The target was a DUF2007 domain-containing protein, or possibly one domain of it: MREILRTNDMVLVSAVGALLDGANIKHVLLDGNMSVLEGSAGAIPRRMLVSDDDDAAARQLLTEAGLGHELRDAR

The starting design was an 87-residue minibinder: MRRVRYETFVERRGDKIYYASMMVFKDAKKVLGVLWVERENTEEYAEYIVTIERGEITVRAEGNIPPKDIERILEQAMRVIMEVAAQ

Structure prediction before any mutation:
């Protein structure tokens, strides 16, 4: 599994998830408990992971959608 | 596929405050819109994923905010998504 996204922006998480779903790219969202009480505690950023085999395809898809600057570094 | 716009709405309904953010993406054959709504200082949220393809609109919805409580936000978001689809 490779981490492709780390953010507290829930619209970004939903958008990336929907784009990956449309391309049939399986993904996992870690720390997916949504804390709408962000002001009460330091939130752990949500992390989105894909398989090693899908990493390149996911990164290309997100770059083409204009989200390349949100990607985590590839190994 | 290109991101066309990102909008944020704030709406007050009685003693409730809703925050909404949206992203809309378009390519030659499909429009994808994502709307996220939450009530301030609660665990209440709503996620809407709107797909327009070949003239058909599909909506996936998740969360615990009843649509009736956010009708105006939903109507505004749909207008934006439809305007992008028409371009």
């Amino acid at each position: 599994m490779r981490e492709i996204l780390r953010t507290n922006d829930m619209v970004l998480v939903s958008a990336v998830g929907a784009l990956l779903d449309g391309a049939n790219i399986k993904h996992v969202l870690l720390d997916g408990n949504m804390s709408v009480l962000e002001g009460s505690a330091g939130a752990i950023p949500r992390r989105m992971l894909v398989s090693d085999d899908d990493d390149a395809a996911a990164r290309q898809l997100l770059t083409e959608a204009g989200l390349g600057h949100e990607l985590r570094d590839a190994r | 596929m290109r991101r066309v716009r990102y909008e944020t709405f704030v709406e007050r309904r009685g003693d409730k405050i809703y925050y909404a953010s949206m992203m809309v993406f378009k390519d030659a054959k499909k429009v994808l819109g994502v709307l996220w709504v939450e009530r301030e200082n609660t665990e209440e949220y709503a996620e809407y994923i709107v797909t327009i393809e070949r003239g058909e609109i599909t909506v996936r919805a998740e969360g615990n905010i009843p649509p009736k409580d956010i009708e105006r936000i939903l109507e505004q978001a749909m207008r934006v998504i439809m305007e992008v689809a028409a371009q």

The site was a helical, largely nonpolar surface of the target, including M10, V11, L12, S14, A15, A18 and L19 in one stretch and A65 and L67 in another. The binder faced it mainly with β-strands. Strand 2 supplied S21, M23 and F25, strand 3 supplied L32, V34 and W36, and strand 4 supplied E47 and I49, while M1 and R3 made contact near the binder's N-terminus.

All structures and binding outcomes here were estimated computationally, and none was measured. Each mutant was compared with the parent sequence, meaning the best design up to that point.

## Mutant 1: R2V

Predicted affinity for the target fell sharply after R2V. Binder R2, on strand 1, had no consistent contact with the target, yet with valine there the complex could not be modelled reliably. The contacts did not explain the loss, and R2 was retained.

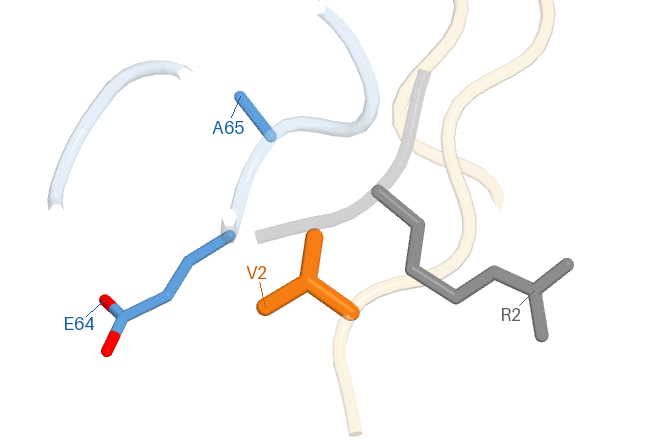
R2V is shown near target E64 and A65, with the old side chain in gray, the new one in orange and target residues in blue. Here and below, any dashes link polar atoms that lie close in one sampled model; the text goes by what most predictions agree on, which may be fewer bonds.

## Mutant 2: E47R

The E47R mutant was predicted to bind much more strongly than the parent sequence. On binder strand 4, glutamate had packed against target S14 and hydrogen-bonded to it, and arginine did both as well. Its longer reach or positive charge may have suited the site better, though the unchanged contacts could not establish why. E47R was carried forward.

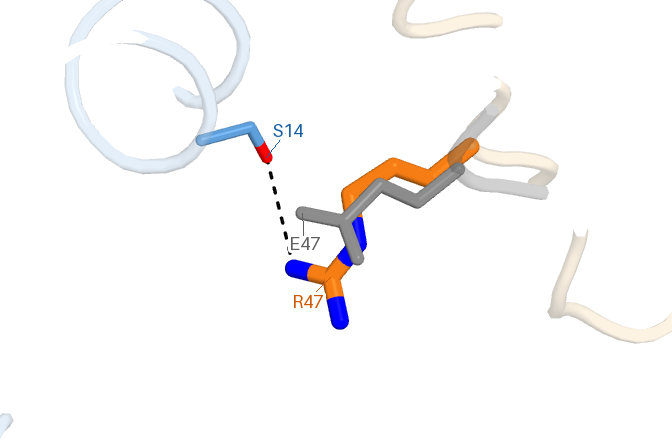
E47R is shown with target S14.

## Mutant 3: A61P

According to the prediction, A61P made binding far weaker. Binder A61 lay on strand 5 without a regular partner on the target, and the mutant had no dependable bound position. Proline lacks a backbone amide hydrogen and restricts backbone angles, so it may have disturbed the sheet supporting the interface. The edit was dropped.

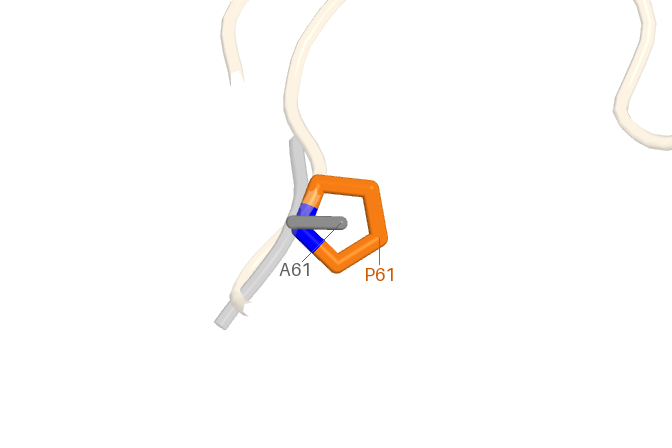
A61P is shown with no target residue close enough to be drawn.

## Mutant 4: M23W

Relative to the parent sequence, M23W strongly disfavored complex formation in the model. Methionine on binder strand 2 had rested against target V11, L12 and A15. Tryptophan kept A15 and reached target L67, but gave up V11 and L12. The rigid ring probably fitted this space less well than the flexible methionine, which stayed.

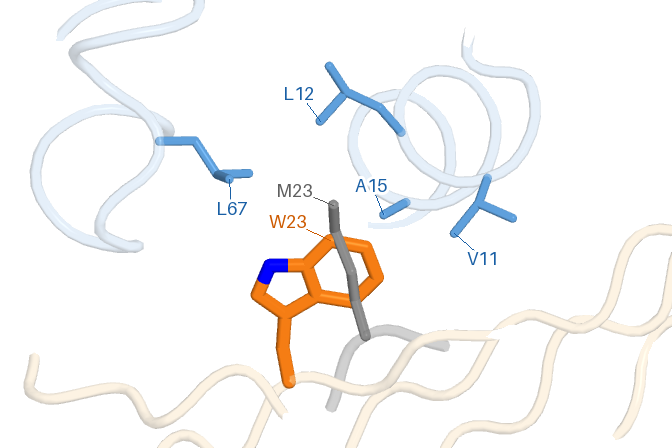
M23W is shown among target V11, L12, A15 and L67.

## Mutant 5: V34P

The expected effect of V34P on affinity was severely detrimental. Binder V34 had covered target S14 and A15 from strand 3, and no credible complex emerged with proline. Valine favors strands, whereas proline tends to interrupt their hydrogen bonding, so both packing and fold may have suffered. V34 was kept.

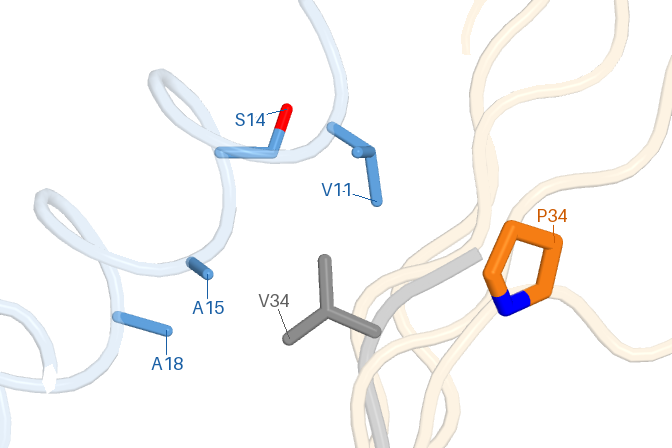
V34P is overlaid on the parent sequence's pose beside target V11, S14, A15 and A18.

## Mutant 6: F25Y

The F25Y mutant was computed to be a much weaker binder than the parent sequence. F25, on binder strand 2, had spanned target A15, L19, A65 and L67, of which tyrosine kept only L19 and A65. Elsewhere, binder V34 gained target V11 and binder Y45 gained target V36, while binder M1 and I49 lost target L19 and A18, respectively. The added hydroxyl may have been hard to accommodate in this nonpolar patch, shifting the interface. The edit was not kept.

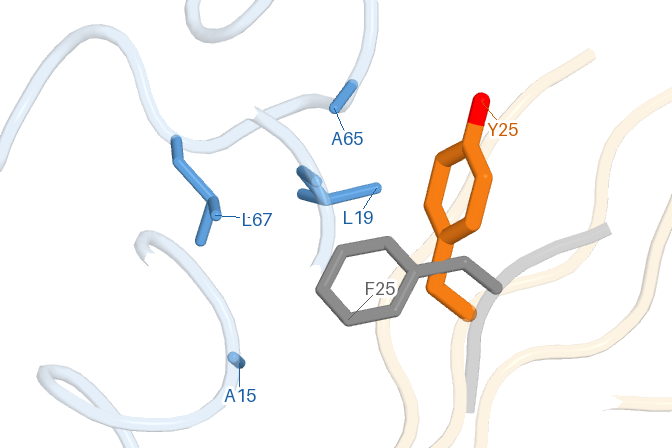
F25Y is shown with target A15, L19, A65 and L67.

## Mutant 7: F25I

Modelled affinity decreased following F25I. Isoleucine only grazed the four target residues that phenylalanine had packed against. Binder V4 picked up target G66 and L67, and binder V34 picked up target V11, but binder M1 lost target L19. Being hydrophobic was apparently insufficient without the reach and flat face of the ring, and F25 remained.

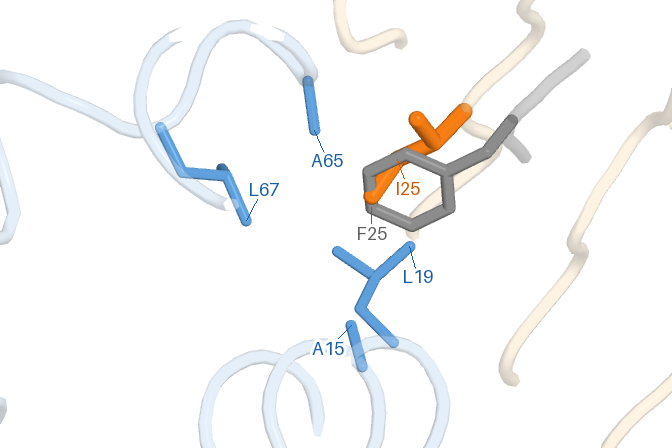
F25I is shown with target A15, L19, A65 and L67.

## Mutant 8: F25H

Assessed against the parent sequence, the F25H mutant was predicted to bind far less strongly. In place of the packing of binder F25 on target A15, L19, A65 and L67, there was no reliable docking at all. Histidine preserved a flat ring, but a smaller and more polar one, which probably matched these alanines and leucines poorly. The edit was discarded.

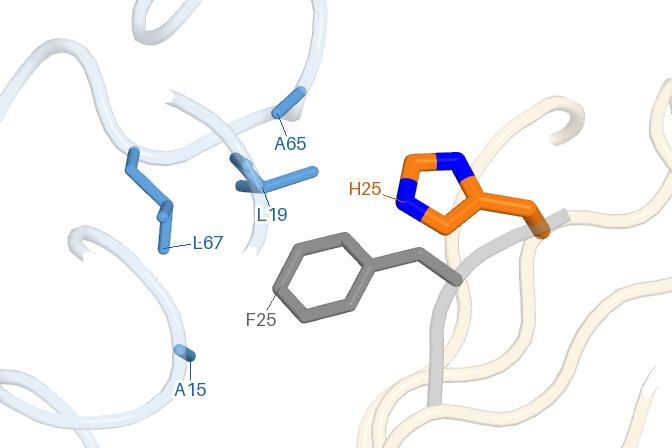
F25H is overlaid on the parent sequence's pose with target A15, L19, A65 and L67.

## Mutant 9: E43L

In this prediction, E43L weakened binding greatly. Binder E43 sat in a loop and only brushed target L37, and the leucine mutant could not be placed with confidence. A charged side chain may have suited the loop better, but so slight a contact did not account for the result. E43 stayed.

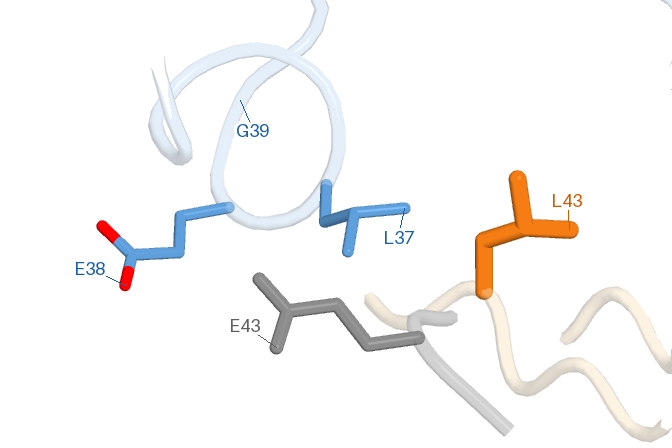
E43L is overlaid on the parent sequence's pose near target L37, E38 and G39.

## Mutant 10: L32F

Compared with the parent sequence, L32F was predicted to disfavor complex formation. Both side chains lay against target A18 and L19 from binder strand 3, but in the mutant binder I49 lost its contact with target A18. The larger ring may have crowded out this packing from strand 4. Leucine was retained.

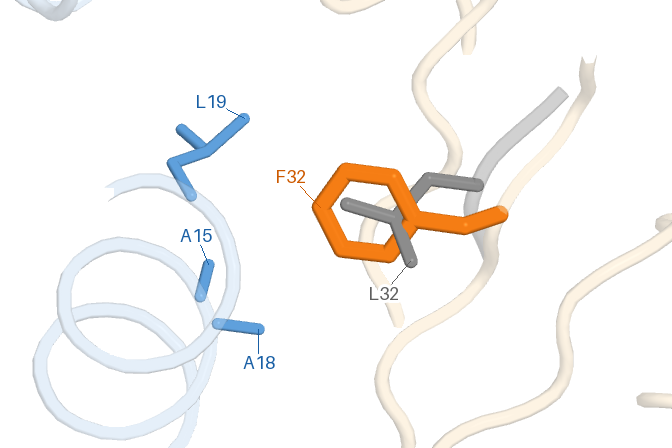
L32F is shown with target A15, A18 and L19.

## Mutant 11: R3K

The computed effect of R3K on affinity was beneficial. In the parent sequence, the backbone of binder R3, on strand 1, hydrogen-bonded to the backbone of target A65. Lysine preserved that bond and the positive charge, so the contacts left the gain unexplained. R3K joined E47R in the parent sequence.

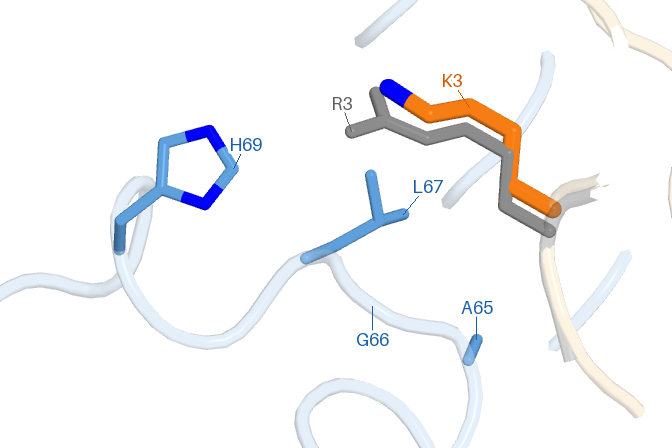
R3K is shown near target A65, G66, L67 and H69.

## Mutant 12: L32F with K3 in place

The L32F mutant was modelled as a much weaker binder than the updated parent sequence. Once again, phenylalanine met target A18 and L19 as leucine had, while binder I49 lost target A18. Seeing the same loss in both backgrounds strengthened the inference that the ring was too bulky here. The edit was again dropped.

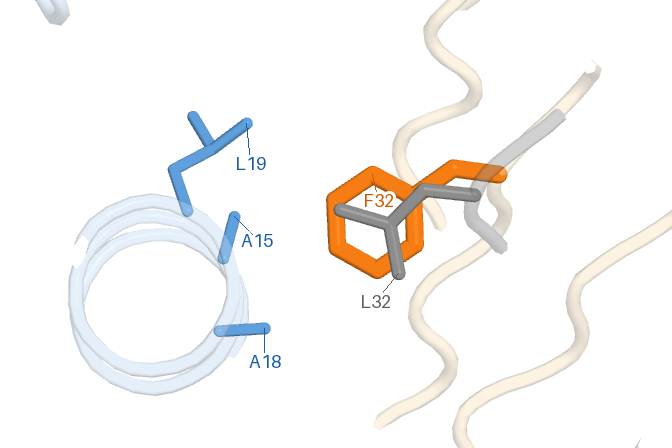
L32F is shown beside target A15, A18 and L19.

## Mutant 13: S21I

Following S21I, predicted affinity dropped far below that of the parent sequence. Serine and isoleucine both contacted target V11 from binder strand 2, so the contacts alone gave no reason. Isoleucine often packs well against valine, but this position may have had room only for a small side chain. S21 was kept.

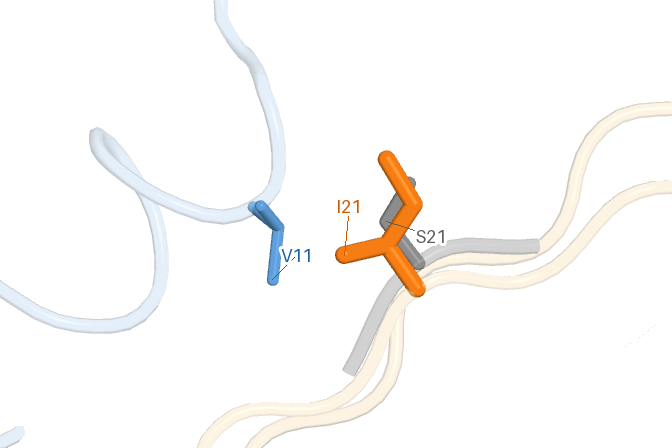
S21I is shown with target V11.

## Mutant 14: M82E

The M82E mutant was expected to bind about as strongly as the parent sequence. Position 82 lay on the binder's helix, where neither residue made lasting contact with the target. That separation probably explained why a new charge mattered so little. The edit was not carried forward.

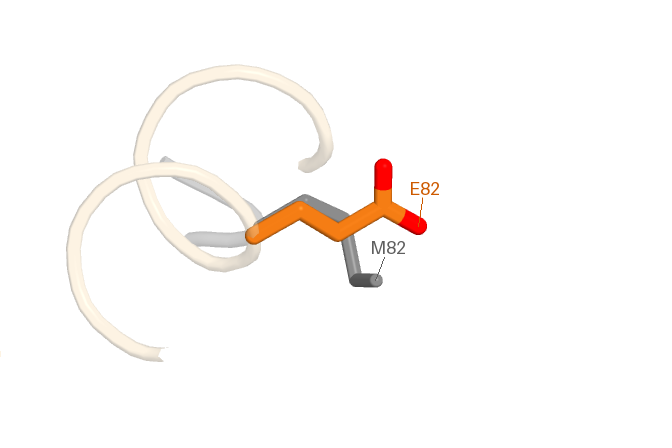
M82E is shown with no target residue near enough to be drawn.

## Mutant 15: F25W

By this calculation, F25W made binding much weaker. Tryptophan retained the contacts with target A15, L19, A65 and L67 and added a hydrogen bond to the backbone of A65. However, binder M1 and K3 both lost their backbone hydrogen bonds to that same residue, and M1 also lost target L19. The larger ring seemed to displace the binder's N-terminus, at a cost the new bond did not repay. F25 stayed.

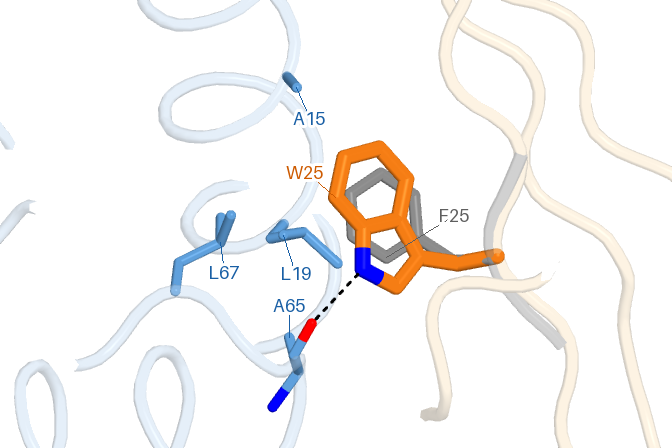
F25W is shown with target A15, L19, A65 and L67.

## Mutant 16: M1W

Relative to the parent sequence, M1W appeared to disfavor the modelled complex. Binder M1, in the terminal loop, had touched target L19 and formed a backbone hydrogen bond with target A65. Tryptophan packed against both residues but lacked the bond, suggesting that backbone placement mattered more here than added nonpolar surface. Methionine was retained.

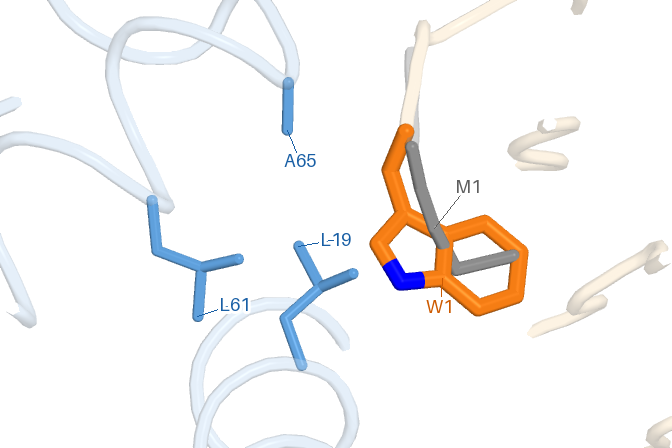
M1W is shown with target L19, L61 and A65.

## Mutant 17: S21E

The predicted effect of S21E on affinity was strongly detrimental. Binder S21 had sat against target V11, and glutamate left no trustworthy bound arrangement. Like isoleucine, it was larger than serine, consistent with limited space. Its charge may also have been unwelcome near the target's nonpolar V11 and L12 and acidic D9. The edit was discarded.

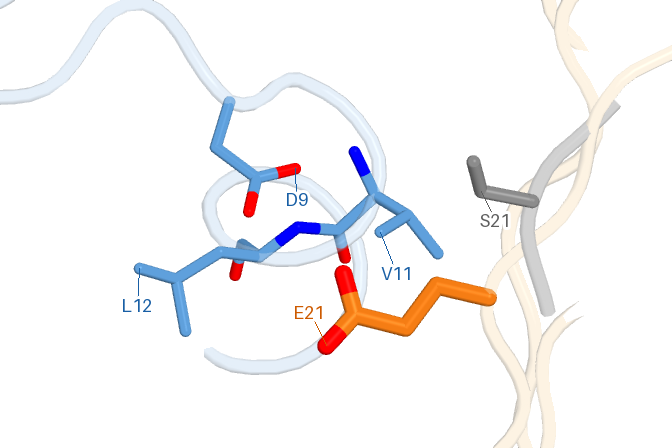
S21E is overlaid on the parent sequence's pose near target D9, V11 and L12.

## What the predictions favored

The best design overall carried R3K/E47R: MRKVRYETFVERRGDKIYYASMMVFKDAKKVLGVLWVERENTEEYARYIVTIERGEITVRAEGNIPPKDIERILEQAMRVIMEVAAQ

It was predicted to bind far more strongly than the starting design, and its interface was modelled with confidence.

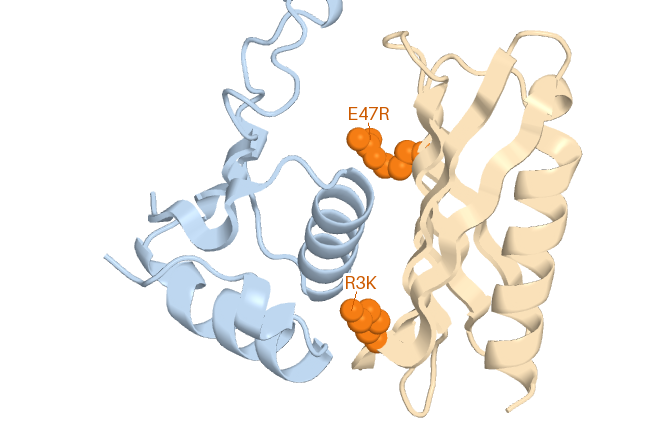
The final complex is shown with the target in pale blue, the binder in pale orange and the R3K/E47R side chains as orange spheres.

The predictions favored a sheet presenting closely fitted nonpolar side chains to the target's helices. Binder F25 bridged target A15, L19, A65 and L67, and outperformed isoleucine and every other ring tried. The binder also fared best with small serine at 21 against target V11, flexible methionine at 23 against V11 and L12, leucine at 32 against A18 and L19, and valine at 34 against S14 and A15. Binder W36 covered target M10 and V11, and binder I49 met target A18, although neither was varied.

Around this core, the predictions preferred arginine to glutamate at binder position 47, hydrogen-bonded to target S14, and lysine to arginine at position 3. They favored keeping the backbones of binder M1 and K3 bonded to target A65. They also favored retaining binder R2, despite its lack of regular contact, and E43, which lay against target V36 in the final complex.

The edits to avoid, on these predictions, were proline in the binder's strands, added bulk at positions 1, 21, 23, 25 and 32, and a shorter or more polar side chain at 25.